# Fitting a nanobody to a plasmid stabilization protein

The site on this plasmid stabilization protein from Hyphomicrobiales is largely helical and mixes nonpolar side chains with several arginines. The chemical problem is to cover the oily surface, shielding it from water, while accommodating the charges beside it.

Target: MRAVVFTHHARSDLRRIMRFIARRSRSKALAETFIAAALARCHRMAVRATEVGRPRPDLGPGYRSLPFGRYLIIHCYEPDRLVIVRILSAYLNADPNAIRAADDDPDDA

Starting nanobody: DVQLVESGGGLVQPGGSLRLSCAASGRTSSTTVMGWFRQAPGKEREFVVAIFGPVARVDAVSLEGRFTISRDNAKNTVYLQINSLRPEDTAVYYCASFSLSDLYVTIRGRDADYWGQGTLVTVSS

Folding the sequences together gives this model.
């Protein structure tokens, strides 16, 4: 199983997302639940035998993106770890990946 | 501090099922990650399954979905349901907790904050 590693920027992205959801929903609990689901998705990506997400050579060698709700998880696979590089808000009206991710979240049980 | 106590281990036949419990006491939160690891004789401790917050789960792919974690926050307890038991599932099963640090966590054995004492599961014909 690959270890999940978050870059300094990815950690900052998570703090920003936490604050945004907490303000928008007026609920710290809902924001924490979303962050927990995002972390679980990152770890499920790390335990899989295959690399997931769309290749993103435009961002650099080895980079991939995976939709998660309104966000993209930008990541790269290394032999012993999965590096979470950024978690970015998808561009609002023009990003079909953000629309697909909102419809395809298997963790919403 | 958190104290973790596992229970429910025992001797079972191949193809059988077993439910393990891990009762947590002390300071816990709904954002704490809880997980199960196992260690067979002569092998290193390995990841089995974890739960993030109230419902989000991660399981080791090699276990083919036979291991399911659940959480009862009212009892501060996590459960491990083990189905279709095989002889290779014979191991000591450990409960572990991981605190979120700056809203992130890694689920490796060396990164666990607290461990239970372990409970033995033996699968024999």
């Amino acid at each position: 199983m690959r270890a999940v590693v978050f870059t300094h920027h990815a950690r900052s992205d998570l703090r920003r997302i936490m604050r945004f959801i907490a303000r928008r929903s007026r609920s710290k609990a809902l924001a924490e639940t979303f962050i927990a689901a995002a972390l679980a998705r990152c770890h499920r990506m790390a335990v899989r035998a295959t690399e997931v997400g769309r290749p993103r050579p435009d961002l650099g060698p080895g980079y991939r993106s995976l939709p998660f709700g309104r966000y993209l998880i930008i990541h790269c696979y290394e032999p012993d770890r999965l590096v979470i590089v950024r978690i970015l808000s998808a561009y609002l009206n023009a990003d079909p990946n953000a629309i697909r991710a909102a419809d395809d979240d298997p963790d919403d049980a | 501090d958190v104290q973790l106590v596992e229970s429910g281990g025992g001797l079972v036949q191949p193809g059988g099922s077993l439910r393990l419990s891990c009762a947590a006491s002390g300071r816990t939160s709904s954002t704490t990650v809880m997980g199960w690891f196992r260690q067979a004789p002569g092998k290193e401790r390995e990841f089995v399954v974890a739960i993030f917050g109230p419902v989000a789960r991660v399981d080791a792919v090699s276990l083919e979905g036979r291991f399911t974690i659940s959480r009862d926050n009212a009892k501060n307890t996590v459960y491990l349901q083990i189905n279709s038991l095989r002889p290779e599932d014979t191991a000591v099963y450990y409960c572990a907790s991981f605190s979120l640090s700056d809203l992130y966590v890694t689920i490796r054995g060396r990164d666990a904050d607290y461990w239970g004492q372990g409970t033995l599961v033996t699968v024999s014909s």

All structures and binding effects here come from computer prediction, not experiment. Numbering is sequential along each chain and follows no antibody scheme. Replacements are made in the binder, mostly in its CDR binding loops, and each design is compared with the parent, the best design so far.

## 1. Tyr104Arg

Tyr104 in CDR3 rests against target Phe6 and Arg11. Is Tyr104Arg predicted to bind more tightly than the parent?

Result: No, predicted binding is weaker. Arg104 finds no stable partner, and binder Leu103 loses target Met18. A positive charge probably suits the neighborhood of Arg11 less well than a ring does.

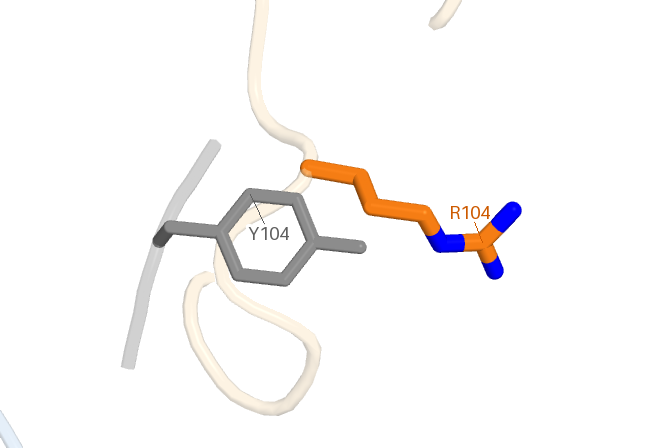
Tyr104Arg, with the old binder overlaid on the new pose, shows the old side chain in gray and the new in orange, with no target residue (otherwise blue) near enough to draw. Dashes in these pictures mark polar contacts in a single prediction; the description keeps to bonds found in a majority of the models.

## 2. Val55Asp and Leu103Phe

Val55 in CDR2 has no lasting contact, while Leu103 in CDR3 touches target Leu14, Arg15 and Met18. Is this design predicted to be affinity-enhancing, affinity-reducing or neutral?

Result: Affinity-enhancing in the prediction, so it becomes the parent. Phe103 keeps those partners and adds target Ile35, while Asp55 stays unengaged. Binder Asp102 gains a salt bridge to target Arg15, and binder Thr31 leaves target Glu32. The larger ring plausibly fills the nonpolar patch better, although the replacements are not separated here.

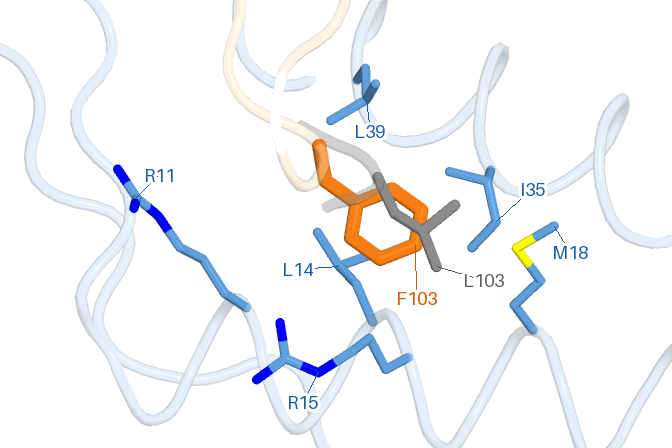
Leu103Phe is shown with target Leu14, Arg15, Met18 and Ile35.

## 3. Val58Asp and Leu100His

Val58 in CDR2 lies against target Ala40, His43, Arg44 and Val47, and Leu100 in CDR3 meets target Leu39. Is the computed effect on binding a gain, a loss or neutral?

Result: A large computed loss. No reliable binding pose emerges. Both replacements put polar groups on largely nonpolar surface, so either could be responsible.

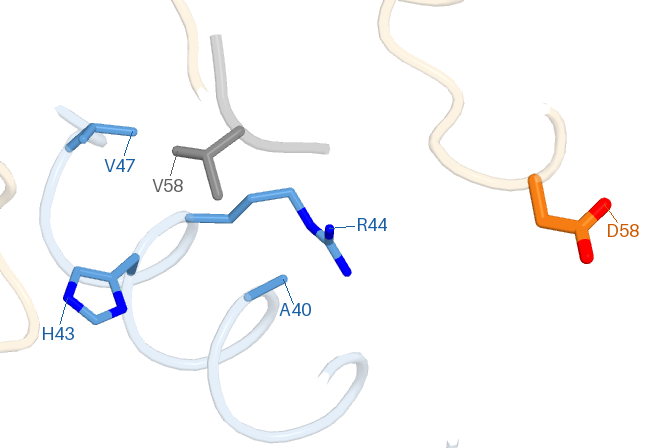
Val58Asp is overlaid on the parent's pose beside target Ala40, His43, Arg44 and Val47.

## 4. Phe52Ile and Val105Tyr

Phe52 in CDR2 covers target Ala36, Leu39, Ala40 and His43. The backbone of Val105 in CDR3 hydrogen-bonds to that histidine. Does this pair cost any predicted binding?

Result: Yes, much predicted binding is lost. The complex cannot be placed with confidence. Isoleucine may cover the helix less fully than a flat ring, or tyrosine may crowd it.

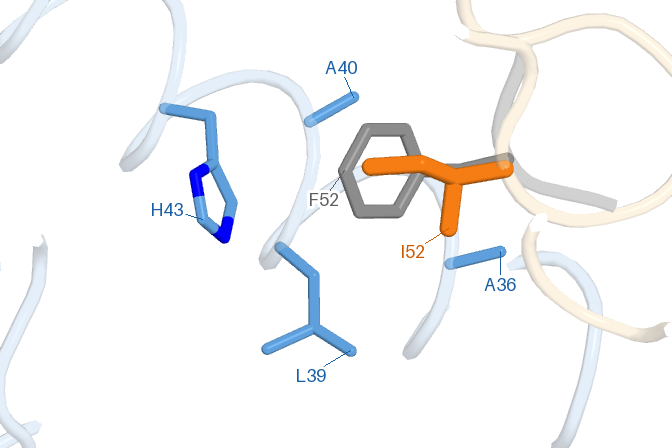
Phe52Ile is shown with target Ala36, Leu39, Ala40 and His43.

## 5. Arg57Asn

Arg57 in CDR2 makes a backbone hydrogen bond to target Arg44. Does Arg57Asn raise predicted binding?

Result: It doesn't; predicted binding is about level, and the parent stays. Asn57 keeps the bond, which suggests that the main chain matters more here than the side chain.

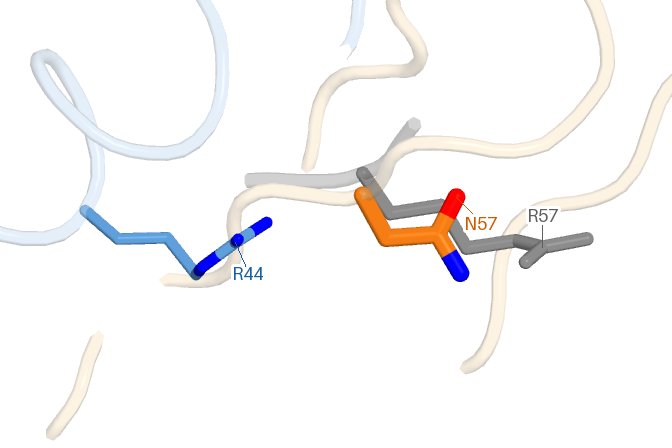
Arg57Asn is shown beside target Arg44.

## 6. Arg57Glu and Arg108Tyr

Arg57 still bonds to target Arg44, and Arg108 in CDR3 touches target Met1 and Ala3. Is tighter binding expected from this design?

Result: No, it is expected to bind more weakly. Glu57 preserves the backbone bond, while Tyr108 keeps Met1 but loses Ala3. That points tentatively to position 108, though the new charge at 57 may contribute.

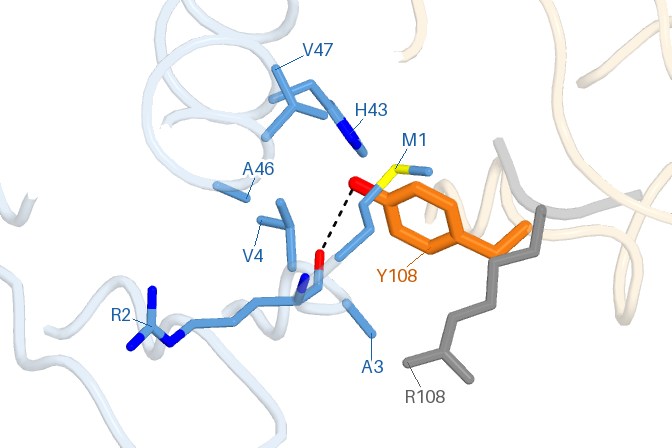
Arg108Tyr is shown near target Met1, Arg2 and Ala3.

## 7. Phe103Trp and Val105Gln

In CDR3, Phe103 sits on target Leu14, Arg15, Met18 and Ile35, and Val105 bonds through its backbone to target His43. How does the prediction classify this pair?

Result: Strongly affinity-reducing, as predicted. There is no dependable pose to inspect. Tryptophan may be too bulky, or glutamine may unsettle the loop.

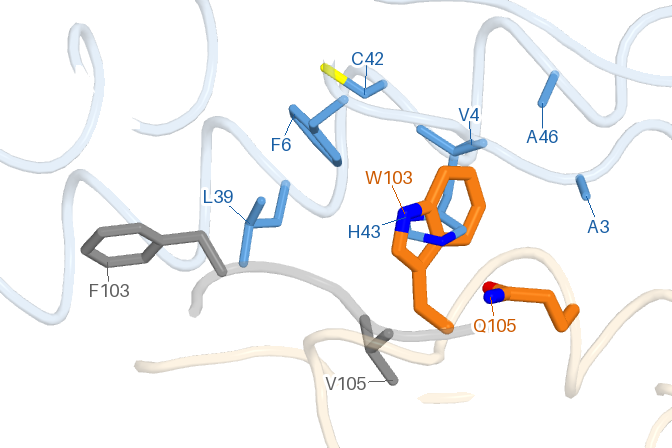
Phe103Trp and Val105Gln are overlaid on the parent's pose near target Phe6, Leu39 and His43.

## 8. Ile107Leu and Arg110Ser

Ile107 in CDR3 touches target Met1 and His43, whereas Arg110 in the same loop has no regular partner. Gain, loss or neutral for modelled binding?

Result: A modelled gain, and both replacements carry forward. Leu107 keeps only His43, and Ser110 remains free. Binder Phe103 now reaches target Leu39, and binder Arg108 hydrogen-bonds to the backbone of target Asp80. The loop may settle better as a whole, but neither replacement can be credited alone.

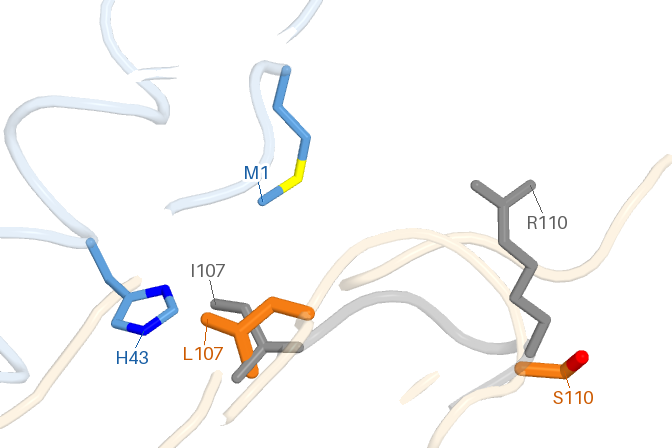
Ile107Leu and Arg110Ser are shown with target Met1 and His43.

## 9. Asp102Glu and Leu107Glu

In CDR3, Asp102 forms the salt bridge with target Arg15, and Leu107 leans on target His43. Is there a predicted cost in binding?

Result: Yes, the predicted cost is large. No convincing pose is found. Glu102 retains the charge but may overreach, while Glu107 puts a charge where a nonpolar side chain sat.

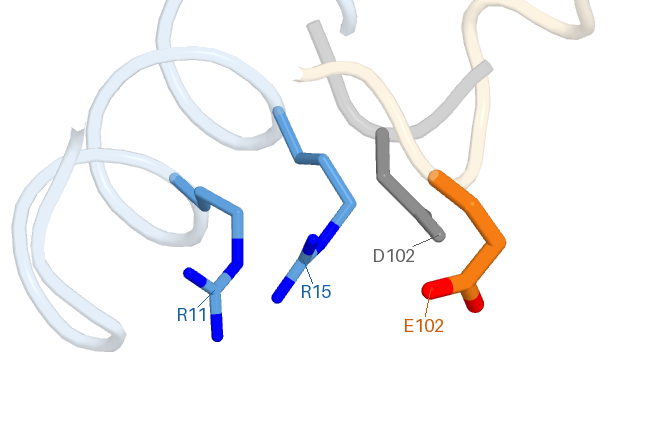
Asp102Glu is shown with target Arg11 and Arg15.

## 10. Leu107Tyr and Arg108Phe

Leu107 contacts target His43. Its CDR3 neighbor Arg108 touches target Met1 and hydrogen-bonds to the backbones of Met1 and Asp80. Do these replacements raise computed binding?

Result: They don't; computed binding falls sharply. The binder's placement becomes uncertain. Phenylalanine lacks arginine's side-chain hydrogen-bond donors, and two adjacent rings may be hard to fit.

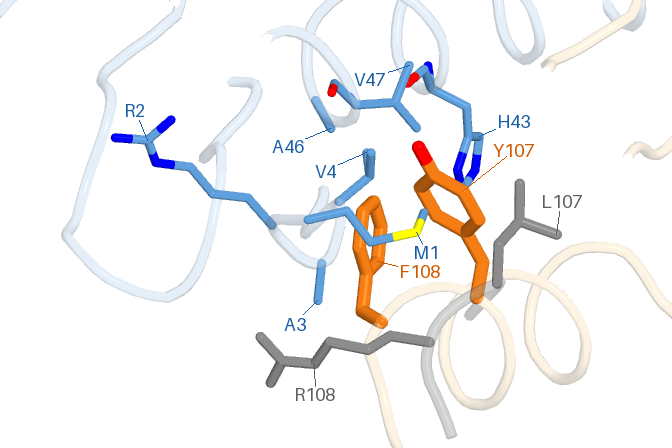
Leu107Tyr and Arg108Phe are overlaid on the parent's pose near target Met1, Ala3 and His43.

## 11. Phe52Asn and Phe103Ile

Phe52 in CDR2 spans target Ala36, Leu39, Ala40 and His43. Phe103 in CDR3 now contacts target Arg11, Leu14, Arg15, Ile35 and Leu39. Should this design bind more tightly in the prediction?

Result: No, predicted binding is far weaker. No trustworthy pose remains. Removing both rings probably sacrifices much nonpolar contact, in unknown shares.

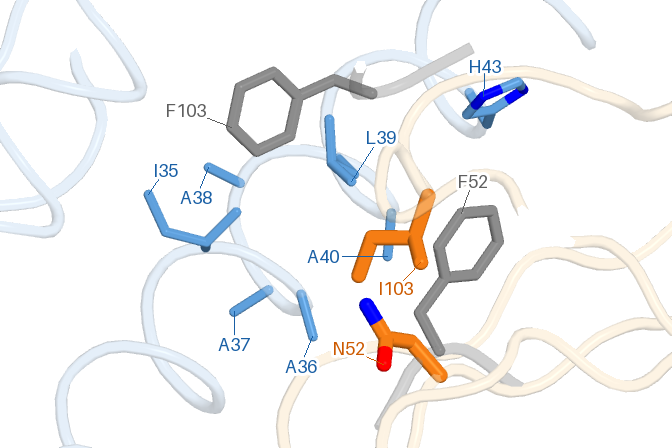
Phe52Asn and Phe103Ile are overlaid on the parent's pose near target Ile35, Ala36, Leu39 and His43.

## 12. Phe103Asp and Leu107Ile

In CDR3, Phe103 occupies the patch around target Leu14 and Ile35, and Leu107 meets target His43. Is the expected effect affinity-enhancing, affinity-reducing or neutral?

Result: It is expected to be strongly affinity-reducing. Asp103 only grazes target Arg11, and the links from binder Asp102 to target Arg15 and binder Arg108 to target Asp80 disappear. Ile107 touches target Met1 and His43, with a backbone hydrogen bond to the latter. Since earlier parents carry Ile107, the likelier cause is a small, charged side chain facing an oily patch.

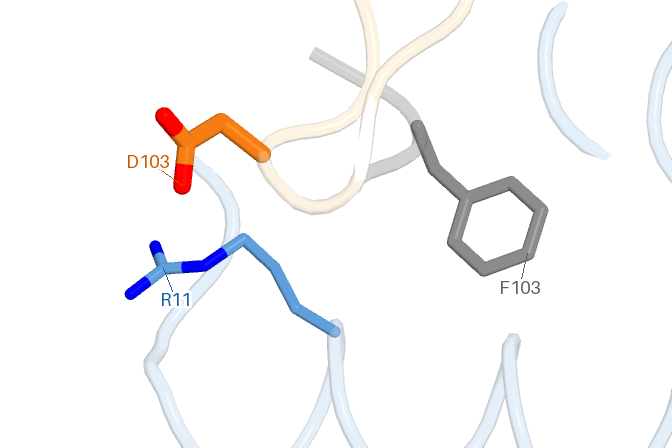
Phe103Asp is shown near target Arg11, with the old binder overlaid on the new pose.

## 13. Gly53Lys

Gly53 in CDR2 just brushes target Ala36. Is Gly53Lys a predicted gain, loss or neutral change for binding?

Result: A large predicted loss. Lys53 also only brushes Ala36, but binder Phe52 loses that residue, while binder Asp102 picks up target Arg11. These modest shifts do not fully explain the drop; the loop may need glycine's small size or backbone freedom.

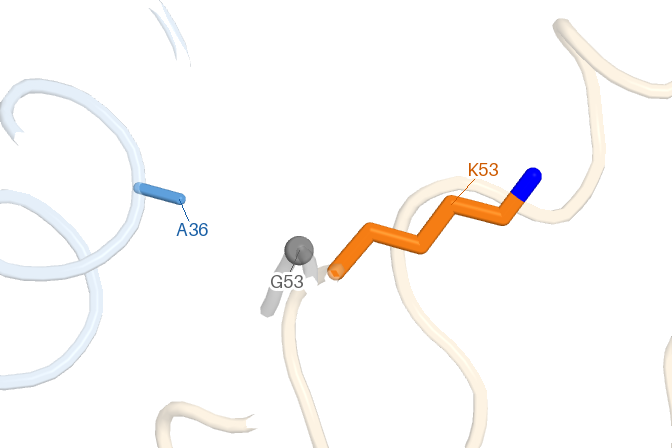
Gly53Lys is shown beside target Ala36.

## 14. Ser30Tyr and Val105Lys

Ser30 in CDR1 makes no persistent contact, and Val105 in CDR3 has its backbone bond to target His43. Does this pair cost any modelled binding?

Result: Yes, modelled binding drops steeply. The pose is unresolved. Every design with a larger, more polar residue at 105 fares badly, hinting at restricted room, but each includes a second replacement.

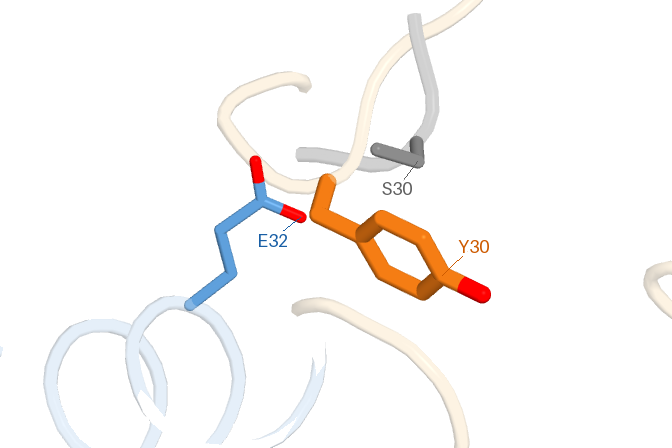
Ser30Tyr is overlaid on the parent's pose near target Glu32.

## 15. Thr106Asn

Thr106 in CDR3 has no consistent contact with the target. Does Thr106Asn raise predicted binding?

Result: It does raise predicted binding, and this design becomes the parent. Asn106 lightly touches target Ala3, while binder Val105 loses its backbone bond to target His43. The contacts do not explain the gain; asparagine may favor a more suitable loop shape.

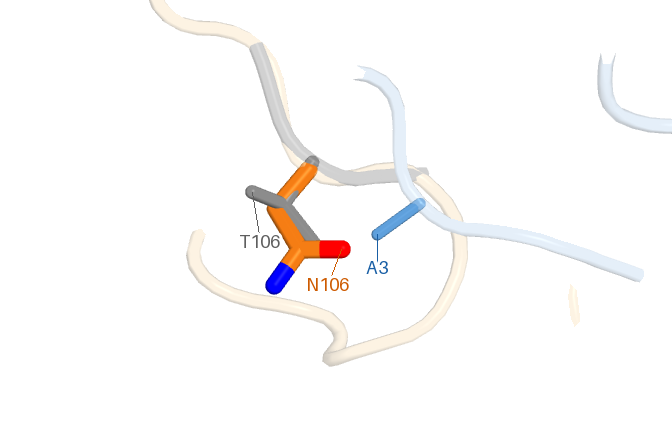
Thr106Asn is shown beside target Ala3.

## 16. Phe103Met

Phe103 in CDR3 lies against target Arg11, Leu14, Arg15, Ile35 and Leu39. Is Phe103Met computed to bind more tightly than the parent?

Result: No, computed binding is weaker. Met103 touches target Leu14, Arg15 and Met18, as the original leucine does. Binder Val105 regains its backbone bond, but the Asp102 salt bridge goes. Methionine is suitably nonpolar yet apparently lacks the breadth to reach Ile35 and Leu39 as well.

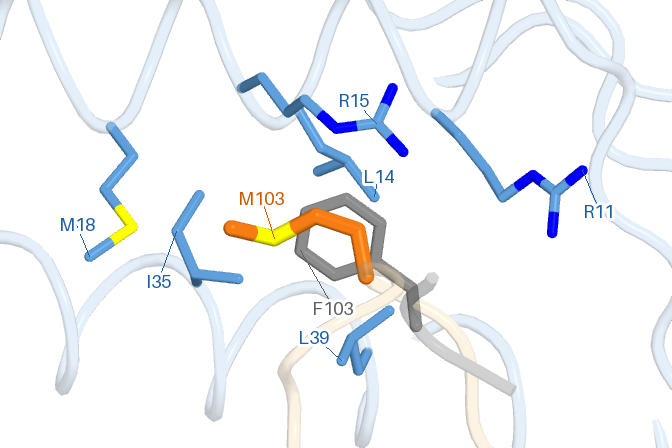
Phe103Met is shown with target Leu14, Arg15, Met18, Ile35 and Leu39.

## 17. Phe52Leu and Arg108Asp

Phe52 in CDR2 covers target Ala36, Leu39, Ala40 and His43. Arg108 in CDR3 touches target Met1 and bonds to the backbone of target Asp80. Which way does predicted affinity move, if at all?

Result: The pair is predicted to be strongly affinity-reducing. No credible pose appears. Leucine offers less surface than the ring, and aspartate brings negative charge toward Asp80; either may matter.

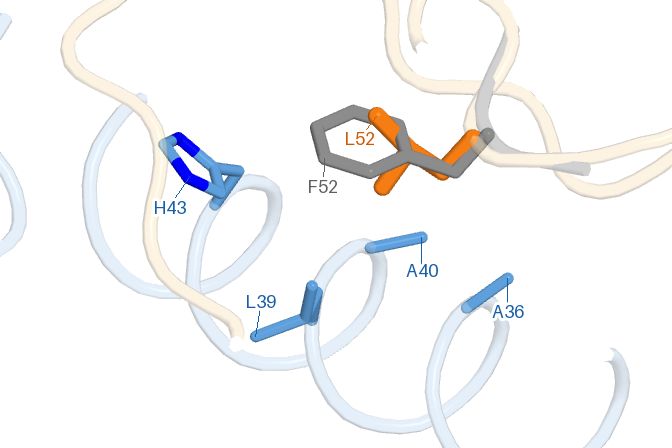
Phe52Leu is overlaid on the parent's pose beside target Ala36, Leu39, Ala40 and His43.

## 18. Phe103Gly

Phe103 in CDR3 again bridges target Arg11, Leu14, Arg15, Ile35 and Leu39. Is Phe103Gly a gain, a loss or neutral for expected binding?

Result: A large expected loss. Gly103 scarcely reaches target Leu14 and Leu39. Binder Tyr104 gains target Phe6 and Arg11, and the Val105 backbone bond returns. However, binder Pro54, Val61 and Arg108 lose target Thr33, Val47 and Asp80, respectively. The ring appears to steady the wider interface.

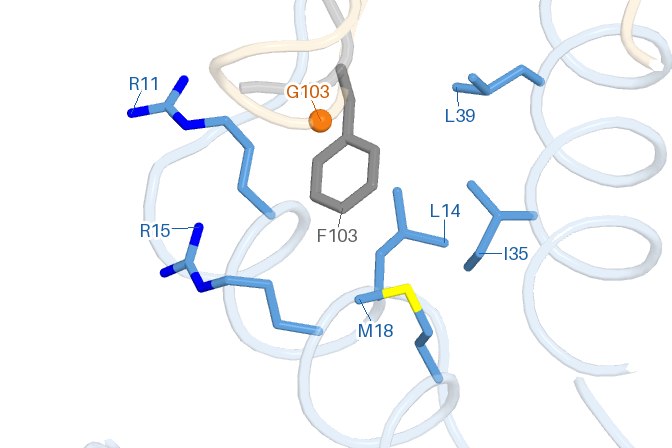
Phe103Gly is shown with target Arg11, Leu14, Arg15, Ile35 and Leu39.

## What the target asks of a binder

Design 15 is the best overall, carrying Val55Asp, Leu103Phe, Thr106Asn, Ile107Leu and Arg110Ser. It is predicted to bind far better than the starting nanobody, with a confidently modelled interface.

Final nanobody: DVQLVESGGGLVQPGGSLRLSCAASGRTSSTTVMGWFRQAPGKEREFVVAIFGPDARVDAVSLEGRFTISRDNAKNTVYLQINSLRPEDTAVYYCASFSLSDFYVNLRGSDADYWGQGTLVTVSS

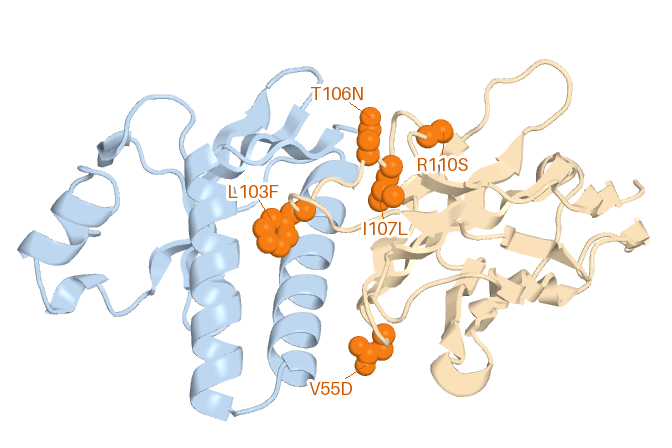
The final complex shows the target in pale blue, the binder in pale orange and the replaced side chains as orange spheres.

The predictions most clearly favor phenylalanine at binder position 103, spanning the patch around target Leu14, Ile35 and Leu39. They also favor keeping binder Phe52, Val58, Leu100, Val105 and Leu107 as nonpolar cover along the target helix from Ala36 to Val47, though these are replaced only in pairs. Framework Phe47 and Val61, never varied, touch target Met1 and Val47.

Among the polar contacts, the favored design pairs binder Asp102 with target Arg15 and binder Arg108 with the backbone of target Asp80. Position 57 bonds through its backbone and accepts arginine or asparagine, while 106 does better with asparagine than threonine.

The predictions argue against shrinking Phe103 and against lysine at 53 or arginine at 104. Less conclusively, they discourage removing the ring at 52, enlarging 105, replacing Arg108, or putting acidic side chains at 58, 103 or 107.